Designing a nanobody against a JAB1/MPN/MOV34 protein

An arginine projects from a helix of the target, and the starting nanobody gathers aromatic and polar side chains around it. That target is a JAB1/MPN/MOV34 metalloenzyme domain-containing protein from Sphingomonadales.

Target sequence: MWVMEIEVTSAVLKRLRSEAERAAPEECCGILLGGGNSIADALPAANVAQDPRRHFEVDPQTLVDAHRAARAGGPEVAGYYHSHPMGPAFPSATDRAMASGDGRIWAIIGKDDVTFWRDGEEGFLRLSCRLRER

Starting nanobody: QVQLQESGGGLVQPGGSLRLSCAASGLTASENFMSWYRQAPGKERELVATTDFSTGSTQYADSVKGRFTISRDNAKNTVSLQMNSLKPEDTAVYYCNLNALERFLFRQYWGQGTQVTVSS

Modelled complex:
């Protein structure tokens, strides 16, 4: 189902902005939890990239643990997030190369905004965001 | 490129058995989860069984515990779902699912699905 709008809680947006501010000038990253059209939580992860000012790599143990939790009845992995502390809130060439087209949501936190993207078969598609209180 | 191929669906009487198989070609990741989901008409897709390749652990939906067994074939890239004591409520399209850690993220793959019908 192709939906151009997702629901995000205000708590998630606040957490994403806070994580990006804490990590700057390094990229923060982590996991979005929820469903295919909604994000109800965000799970921060260590950025284990060799050069975290320019790249992100989500800590592999955090990735594995989140997917195990989802398989054991916990919240589903809706997607991933990372920040661009020195760039715009748009997918980079590196982000595009990393994406697999599997329909997961990516959130990118820039200096002044947070944007959401569907990782589709033909590339990232910009999503509009509806704020949900709960 | 990873591809999933399901087989083994069909029509069976209540109380009967079926064995589903899913072969994953092109899989190179050591951290992965292979799962079976099912979707009945008018219902949301639900997780039925999953196996974690790194720990060997398995998990099952409550509705199938004791009746269904997920197992890995001698070939590492094939999983099976043995479905015993089948009920009409088990009628659904069954989907193979793979989540594999590739580079820095898990990638998700779905099979095309195989129909299982349980009726008198």
């Amino acid at each position: 189902m192709w939906v151009m709008e997702i629901e995000v809680t205000s708590a998630v947006l606040k957490r994403l902005r806070s994580e990006a501010e804490r990590a700057a000038p390094e990229e923060c990253c982590g996991i979005l939890l929820g469903g295919g059209n909604s994000i109800a939580d965000a799970l921060p992860a260590a950025n284990v990239a060799q050069d975290p000012r320019r790249h992100f790599e989500v800590d592999p143990q955090t990735l594995v643990d989140a997917h195990r939790a989802a398989r054991a009845g916990g919240p589903e992995v809706a997607g991933y997030y990372h920040s661009h502390p020195m760039g715009p809130a748009f997918p980079s060439a590196t982000d595009r190369a990393m994406a697999s087209g599997d329909g997961r949501i990516w959130a990118i936190i820039g200096k002044d905004d947070v944007t959401f993207w569907r990782d589709g078969e033909e590339g990232f598609l910009r999503l509009s965001c509806r704020l949900r209180e709960r | 490129q990873v591809q999933l191929q399901e087989s083994g669906g069909g029509l069976v009487q209540p109380g009967g058995s079926l064995r589903l198989s899913c072969a994953a070609s092109g899989l190179t990741a050591s951290e992965n989860f292979m799962s079976w989901y099912r979707q009945a008409p008018g219902k949301e897709r639900e997780l039925v069984a999953t196996t974690d390749f790194s720990t060997g652990s398995t998990q099952y939906a409550d509705s199938v515990k004791g009746r269904f067994t997920i197992s890995r074939d001698n070939a590492k890239n094939t999983v099976s779902l043995q479905m015993n004591s089948l009920k009409p409520e088990d009628t659904a399209v069954y989907y193979c699912n793979l989540n594999a850690l590739e580079r820095f993220l898990f990638r998700q793959y779905w099979g095309q699905g195989t129909q299982v019908t349980v009726s008198s």

The arginine is target R71. Numbering runs sequentially along each chain, without an antibody scheme. Every replacement is made in the binder, on the best design so far, called the reference. All structures and binding outcomes here are computed, not measured.

1. What does T50E+R107S+Q108D do, when T50 rests on target R71, R107 on target S100, and Q108 on target D102 and R104? Computed binding goes down. The model finds no reliable pose, and the loss cannot be assigned to any one replacement.

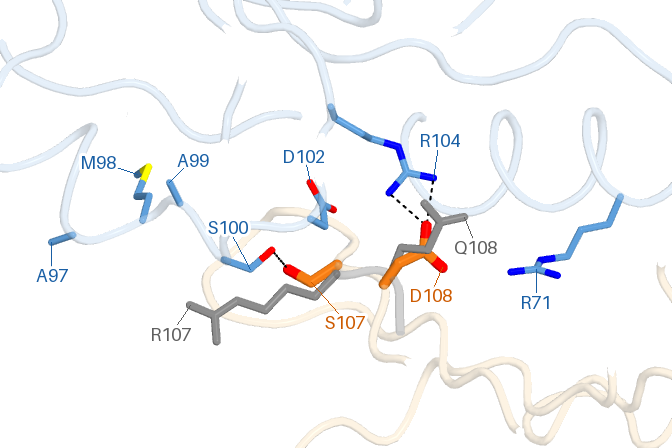
Q108D and R107S near target R71, S100, D102 and R104, with old side chains gray, new ones orange and target residues blue. The close-ups each come from a single predicted structure, whose polar contacts are dashed; the text follows the consensus of the predictions, so the two can differ.

2. In CDR3, L105 touches target Y80, M98 and W106, and F106 touches target L63, V64 and H67, while F53 in CDR2 has no steady partner. How does F53I+L105F+F106M fare? Predicted affinity rises, and this variant becomes the reference. F105 additionally reaches target F56; M106 gives up target V64 but keeps the backbone hydrogen bonds to target Y80 and R104; I53 stays unengaged. Elsewhere, binder E31 meets V64, L101 meets target P60, and T50 hydrogen-bonds to R71. A ring at 105 may fill the hydrophobic patch better, though its effect is not isolated.

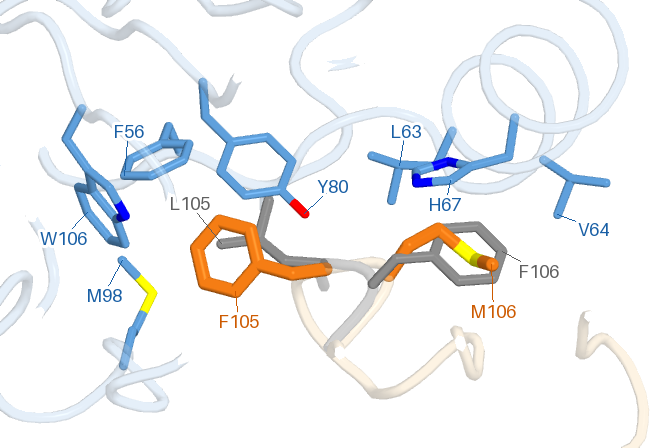
F106M and L105F among target F56, L63, H67, Y80, M98 and W106.

3. E31 in CDR1 lies against target V64 and forms a salt bridge with target R68. What follows from E31W? Predicted binding is reduced. Tryptophan keeps the V64 contact but cannot pair with the arginine's charge, which probably explains the cost.

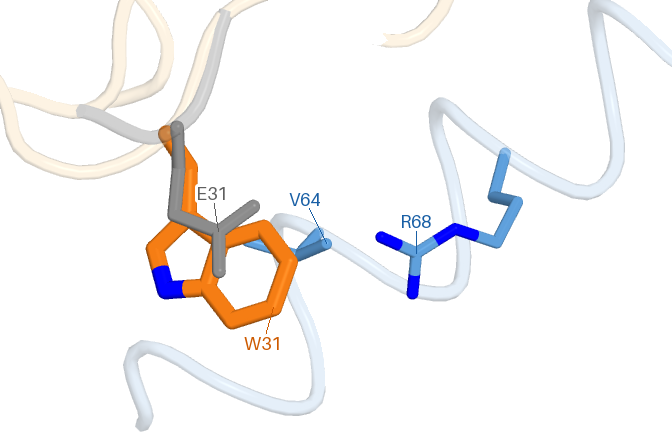
E31W beside target V64 and R68.

4. What about T50S+N99Q+Q108A, where the old residues hydrogen-bond to target R71, R104 and D102, respectively? Predicted binding is essentially unchanged, so the reference stays. S50 and Q99 preserve their hydrogen bonds, while A108 has no lasting contact and binder M106 loses its bond to target Y80. Glutamine at 108 may contribute little, unless the other replacements compensate.

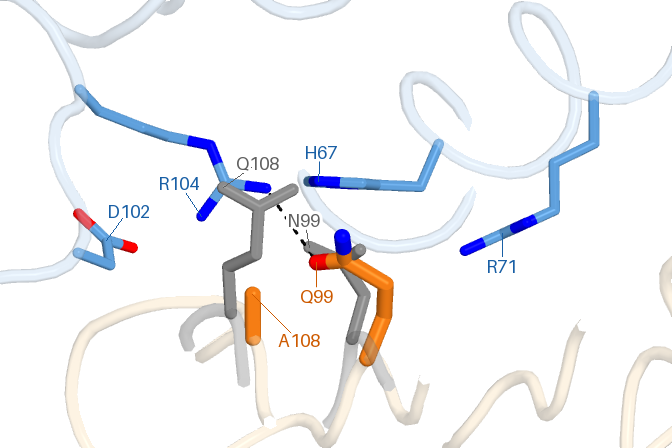
N99Q and Q108A with target H67, R71, D102 and R104.

5. Binder F104 sits against target E57 and M98, next to F105 and M106 on the hydrophobic patch. How does this stretch respond to F104Y+F105M+M106T? Predicted affinity falls sharply. No dependable pose emerges. Added hydroxyls and a lost ring may suit the greasy surface poorly, but their effects cannot be separated.

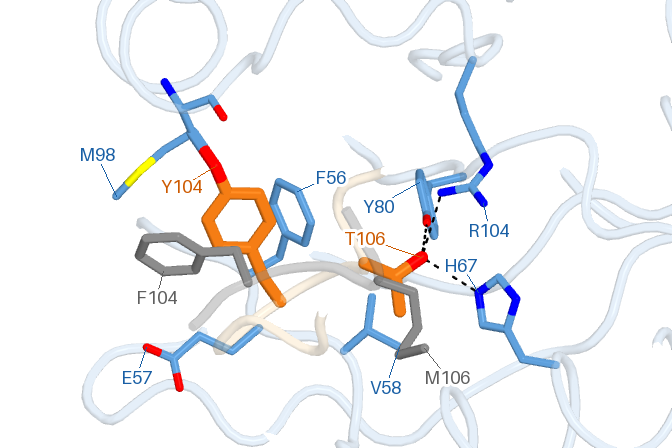
M106T and F104Y near target F56, E57, H67, Y80 and M98.

6. And F104E alone, replacing the ring that touches target E57 and M98? This variant is far less likely to bind, by the model, which cannot place it with confidence. Plausibly, glutamate both sacrifices packing and brings a negative charge toward E57.

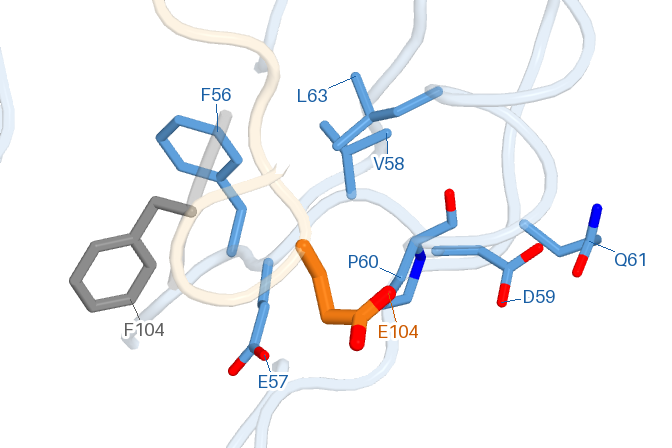
F104E, laid onto the reference pose, near target F56, E57, D59 and P60.

7. Binder M106 leans on target L63 and H67. Does M106I matter? Computed binding holds about level, and methionine is kept. Isoleucine retains those contacts and the backbone hydrogen bonds, and adds target V64. The position seems to accept different hydrophobic shapes.

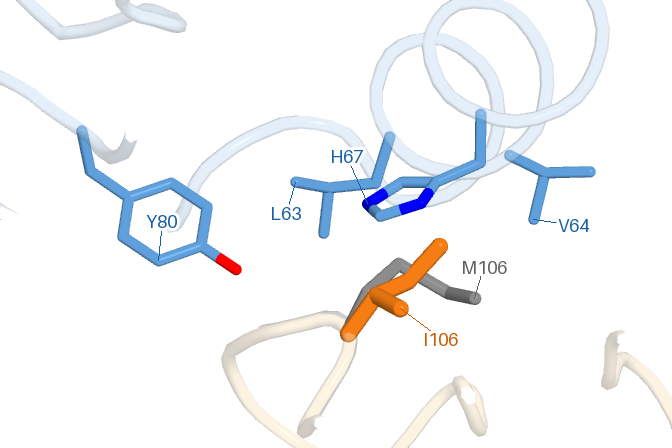
M106I with target L63, V64, H67 and Y80.

8. What happens with E31D, which shortens the acid touching target V64 and R68? Computed binding goes down. Aspartate holds neither partner steadily, suggesting that in this reference the charge needs glutamate's reach.

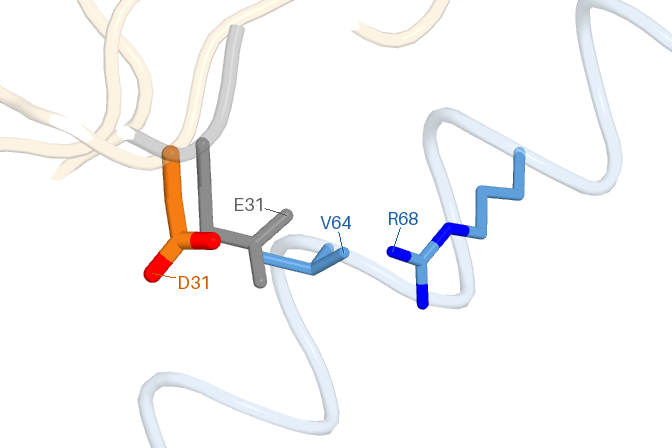
E31D beside target V64 and R68.

9. R107 in CDR3 rests on target S100. What comes of R107K? Predicted affinity barely moves, and the reference stands. Lysine makes the same contact, so arginine's guanidinium group appears dispensable.

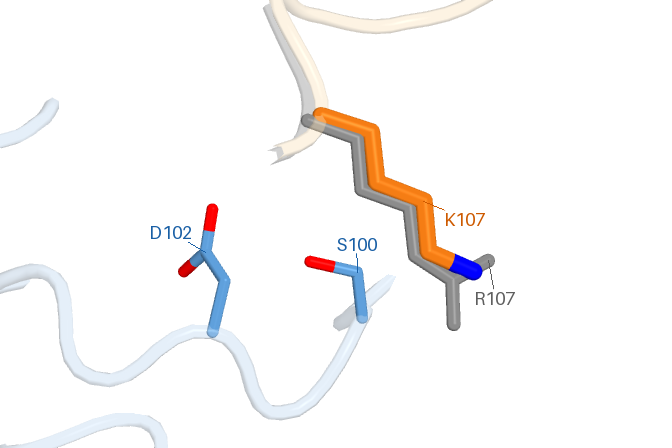
R107K near target S100 and D102.

10. T50 in CDR2 both presses against target R71 and hydrogen-bonds to it. How does T50Q compare? Predicted binding is reduced. Glutamine still touches R71, but bonds to its backbone. The longer side chain may fit less comfortably here than threonine or serine.

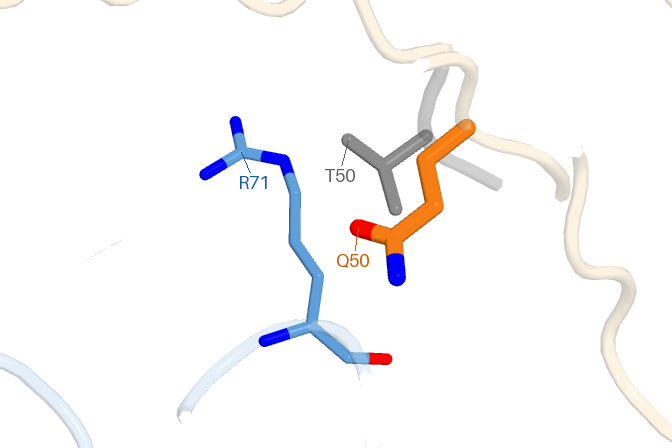
T50Q beside target R71.

11. What of N32G+F104D+Q108N, when N32 has no steady partner, F104 touches target E57 and M98, and Q108 meets target D102 and R104? Computed binding goes down steeply. There is no trustworthy pose to inspect. An acid near E57 is a suspect, given F104E, although the other replacements may contribute.

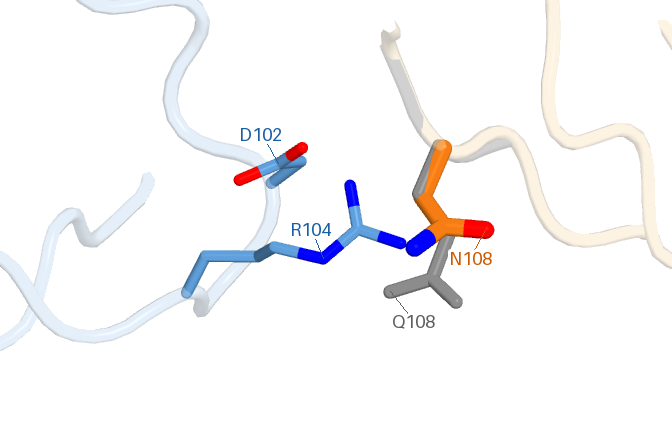
Q108N, laid onto the reference pose, with target D102 and R104.

12. Q108 lies against target D102 and R104, with a backbone hydrogen bond to D102. What does Q108D do alone? Predicted affinity rises greatly, making this the new reference. Aspartate forms salt bridges with target R71 and R104, and that charge pairing probably drives the gain. Binder L47 and N99 now touch R71 and F33 reaches target V64, while E31 loses its contacts and T50 its hydrogen bond. The first variant also carried Q108D, so a useful replacement can be hidden by its companions or its background.

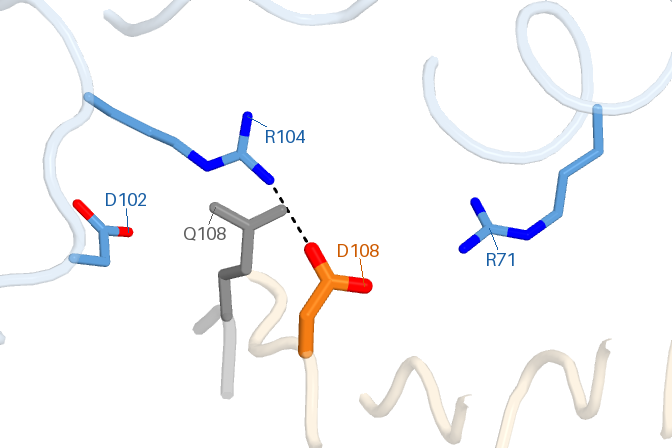
Q108D with target R71, D102 and R104.

13. What if F105G removes the ring nestled among target F56, Y80, M98 and W106? By the model, the variant is less likely to bind. Glycine only grazes target L63 and Y80. Binder R103 picks up target E57 and V58 as F104 leaves E57, but this rearrangement apparently cannot repay the lost packing.

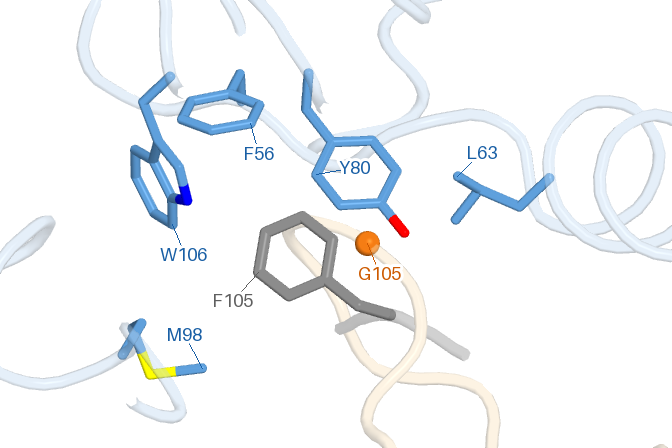
F105G among target F56, L63, Y80, M98 and W106.

14. Q59 in CDR2 touches target A72, while binder F105 and M106 cover the hydrophobic patch. Where does Q59I+F105V+M106S lead? Predicted binding is greatly reduced. The model settles on no clear pose, perhaps because valine and serine are too small to cover the patch. The share of Q59I is unknown.

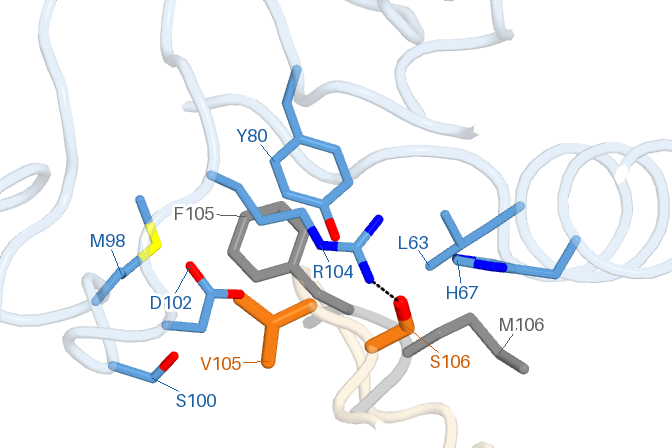
M106S and F105V near target L63, H67, Y80 and M98.

15. Binder F33 spans target V64, H67, R68 and R71, S35 just brushes R71, and M106 lies along the same helix. How does F33D+S35Y+M106Q turn out? Predicted affinity falls a long way, with no convincing pose. Polar residues at 33 and 106 may forfeit helix packing, and tyrosine may crowd R71.

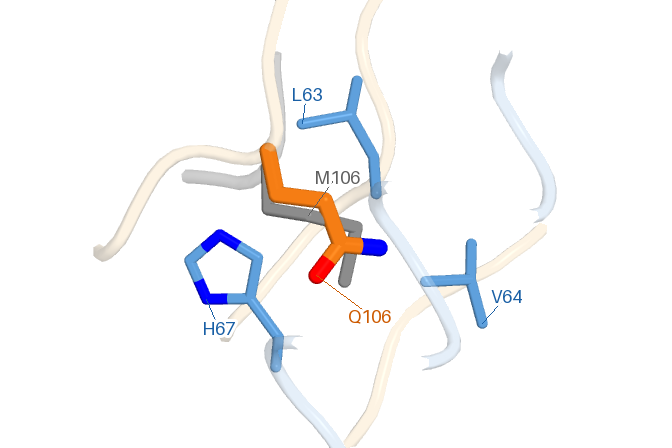
M106Q with target L63, V64 and H67.

16. What results from N32G+F104D+F105L, with N32 grazing target V64, F104 on target E57 and M98, and F105 in the aromatic cluster? Computed binding goes down. G32 has no steady contact, D104 keeps M98 but sits close to the like charge of E57, and L105 trades target F56 for L63. Repulsion and poorer packing are both plausible causes.

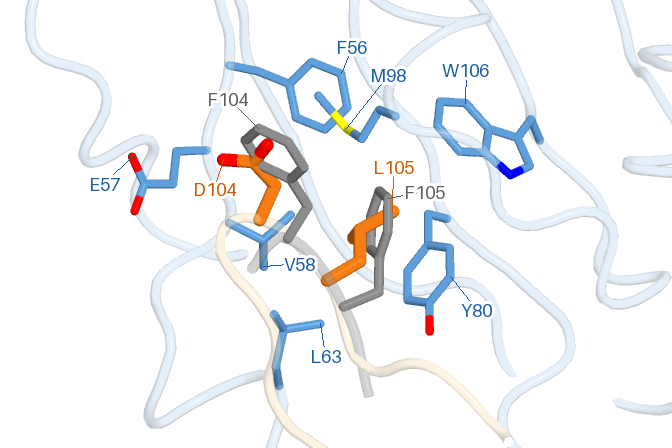
F105L and F104D near target F56, E57, L63, Y80 and M98.

17. N99 in CDR3 rests against target R71. What does a negative charge there, N99D, bring? The variant is much less likely to bind, by the model. D99 gains a salt bridge with R71 and a hydrogen bond to target H67, but binder D108 loses its bridge to R71. The acids may compete for that arginine, though the contacts alone do not explain so large a loss.

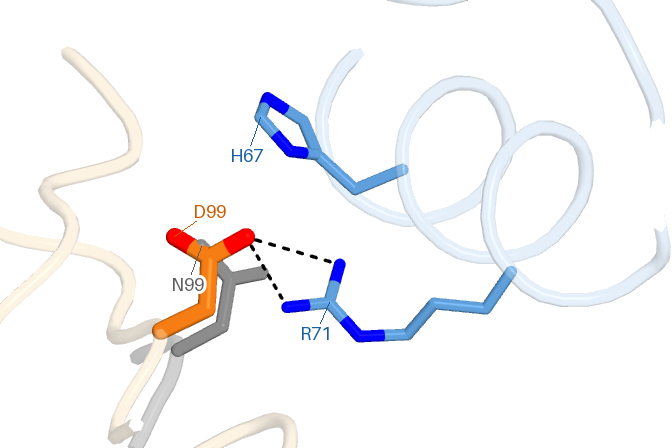
N99D beside target H67 and R71.

18. How does F104G+F105L+D108E fare, altering the rings around target M98 and the acid bridging target R71 and R104? Predicted binding is severely reduced. The binder cannot be placed reliably. Lost aromatic packing is a likely contributor, so glutamate at 108 cannot be judged separately.

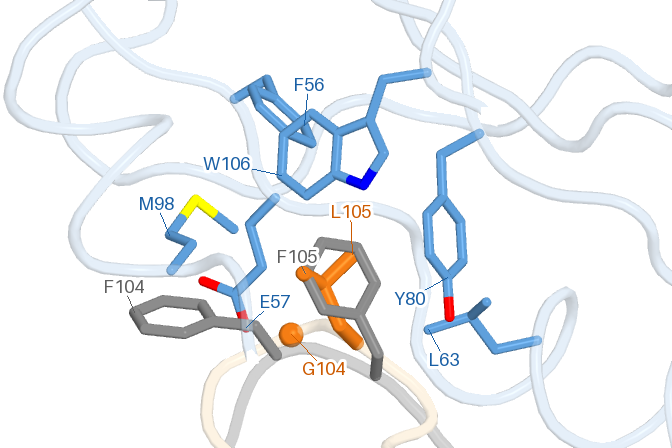
F105L and F104G near target F56, E57, Y80, M98 and W106.

The best design is variant 12, which carries F53I+L105F+F106M+Q108D. Its predicted binding is far better than that of the start, and its modelled interface is confident.

Final nanobody: QVQLQESGGGLVQPGGSLRLSCAASGLTASENFMSWYRQAPGKERELVATTDISTGSTQYADSVKGRFTISRDNAKNTVSLQMNSLKPEDTAVYYCNLNALERFFMRDYWGQGTQVTVSS

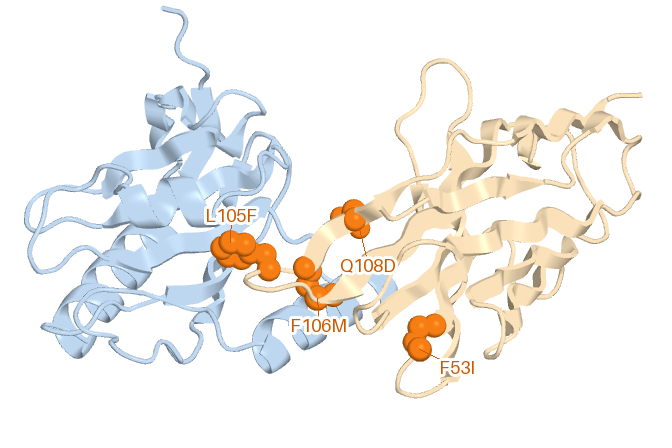
The whole final complex, with the target pale blue, the binder pale orange and side chains that differ from the start as orange spheres.

What, then, does this target want? The predictions favor aspartate at binder position 108, pairing with target R71 and R104. They also favor a hydrophobic stretch in CDR3: phenylalanine at 104 against target E57 and M98, phenylalanine at 105 among target F56, Y80, M98 and W106, and methionine or isoleucine at 106 against the helix. In the best model, binder F33 lies along that helix, D52 pairs with target R68, and N97 hydrogen-bonds to R71, beside a small residue at 50 and a neutral one at 99.

The predictions disfavor an acid at binder 104, stripping the side chain from 105, glutamine at 50, and an acid at 99 alongside D108. Polar residues at 106 also look unfavorable, though they appear only in combination with other replacements.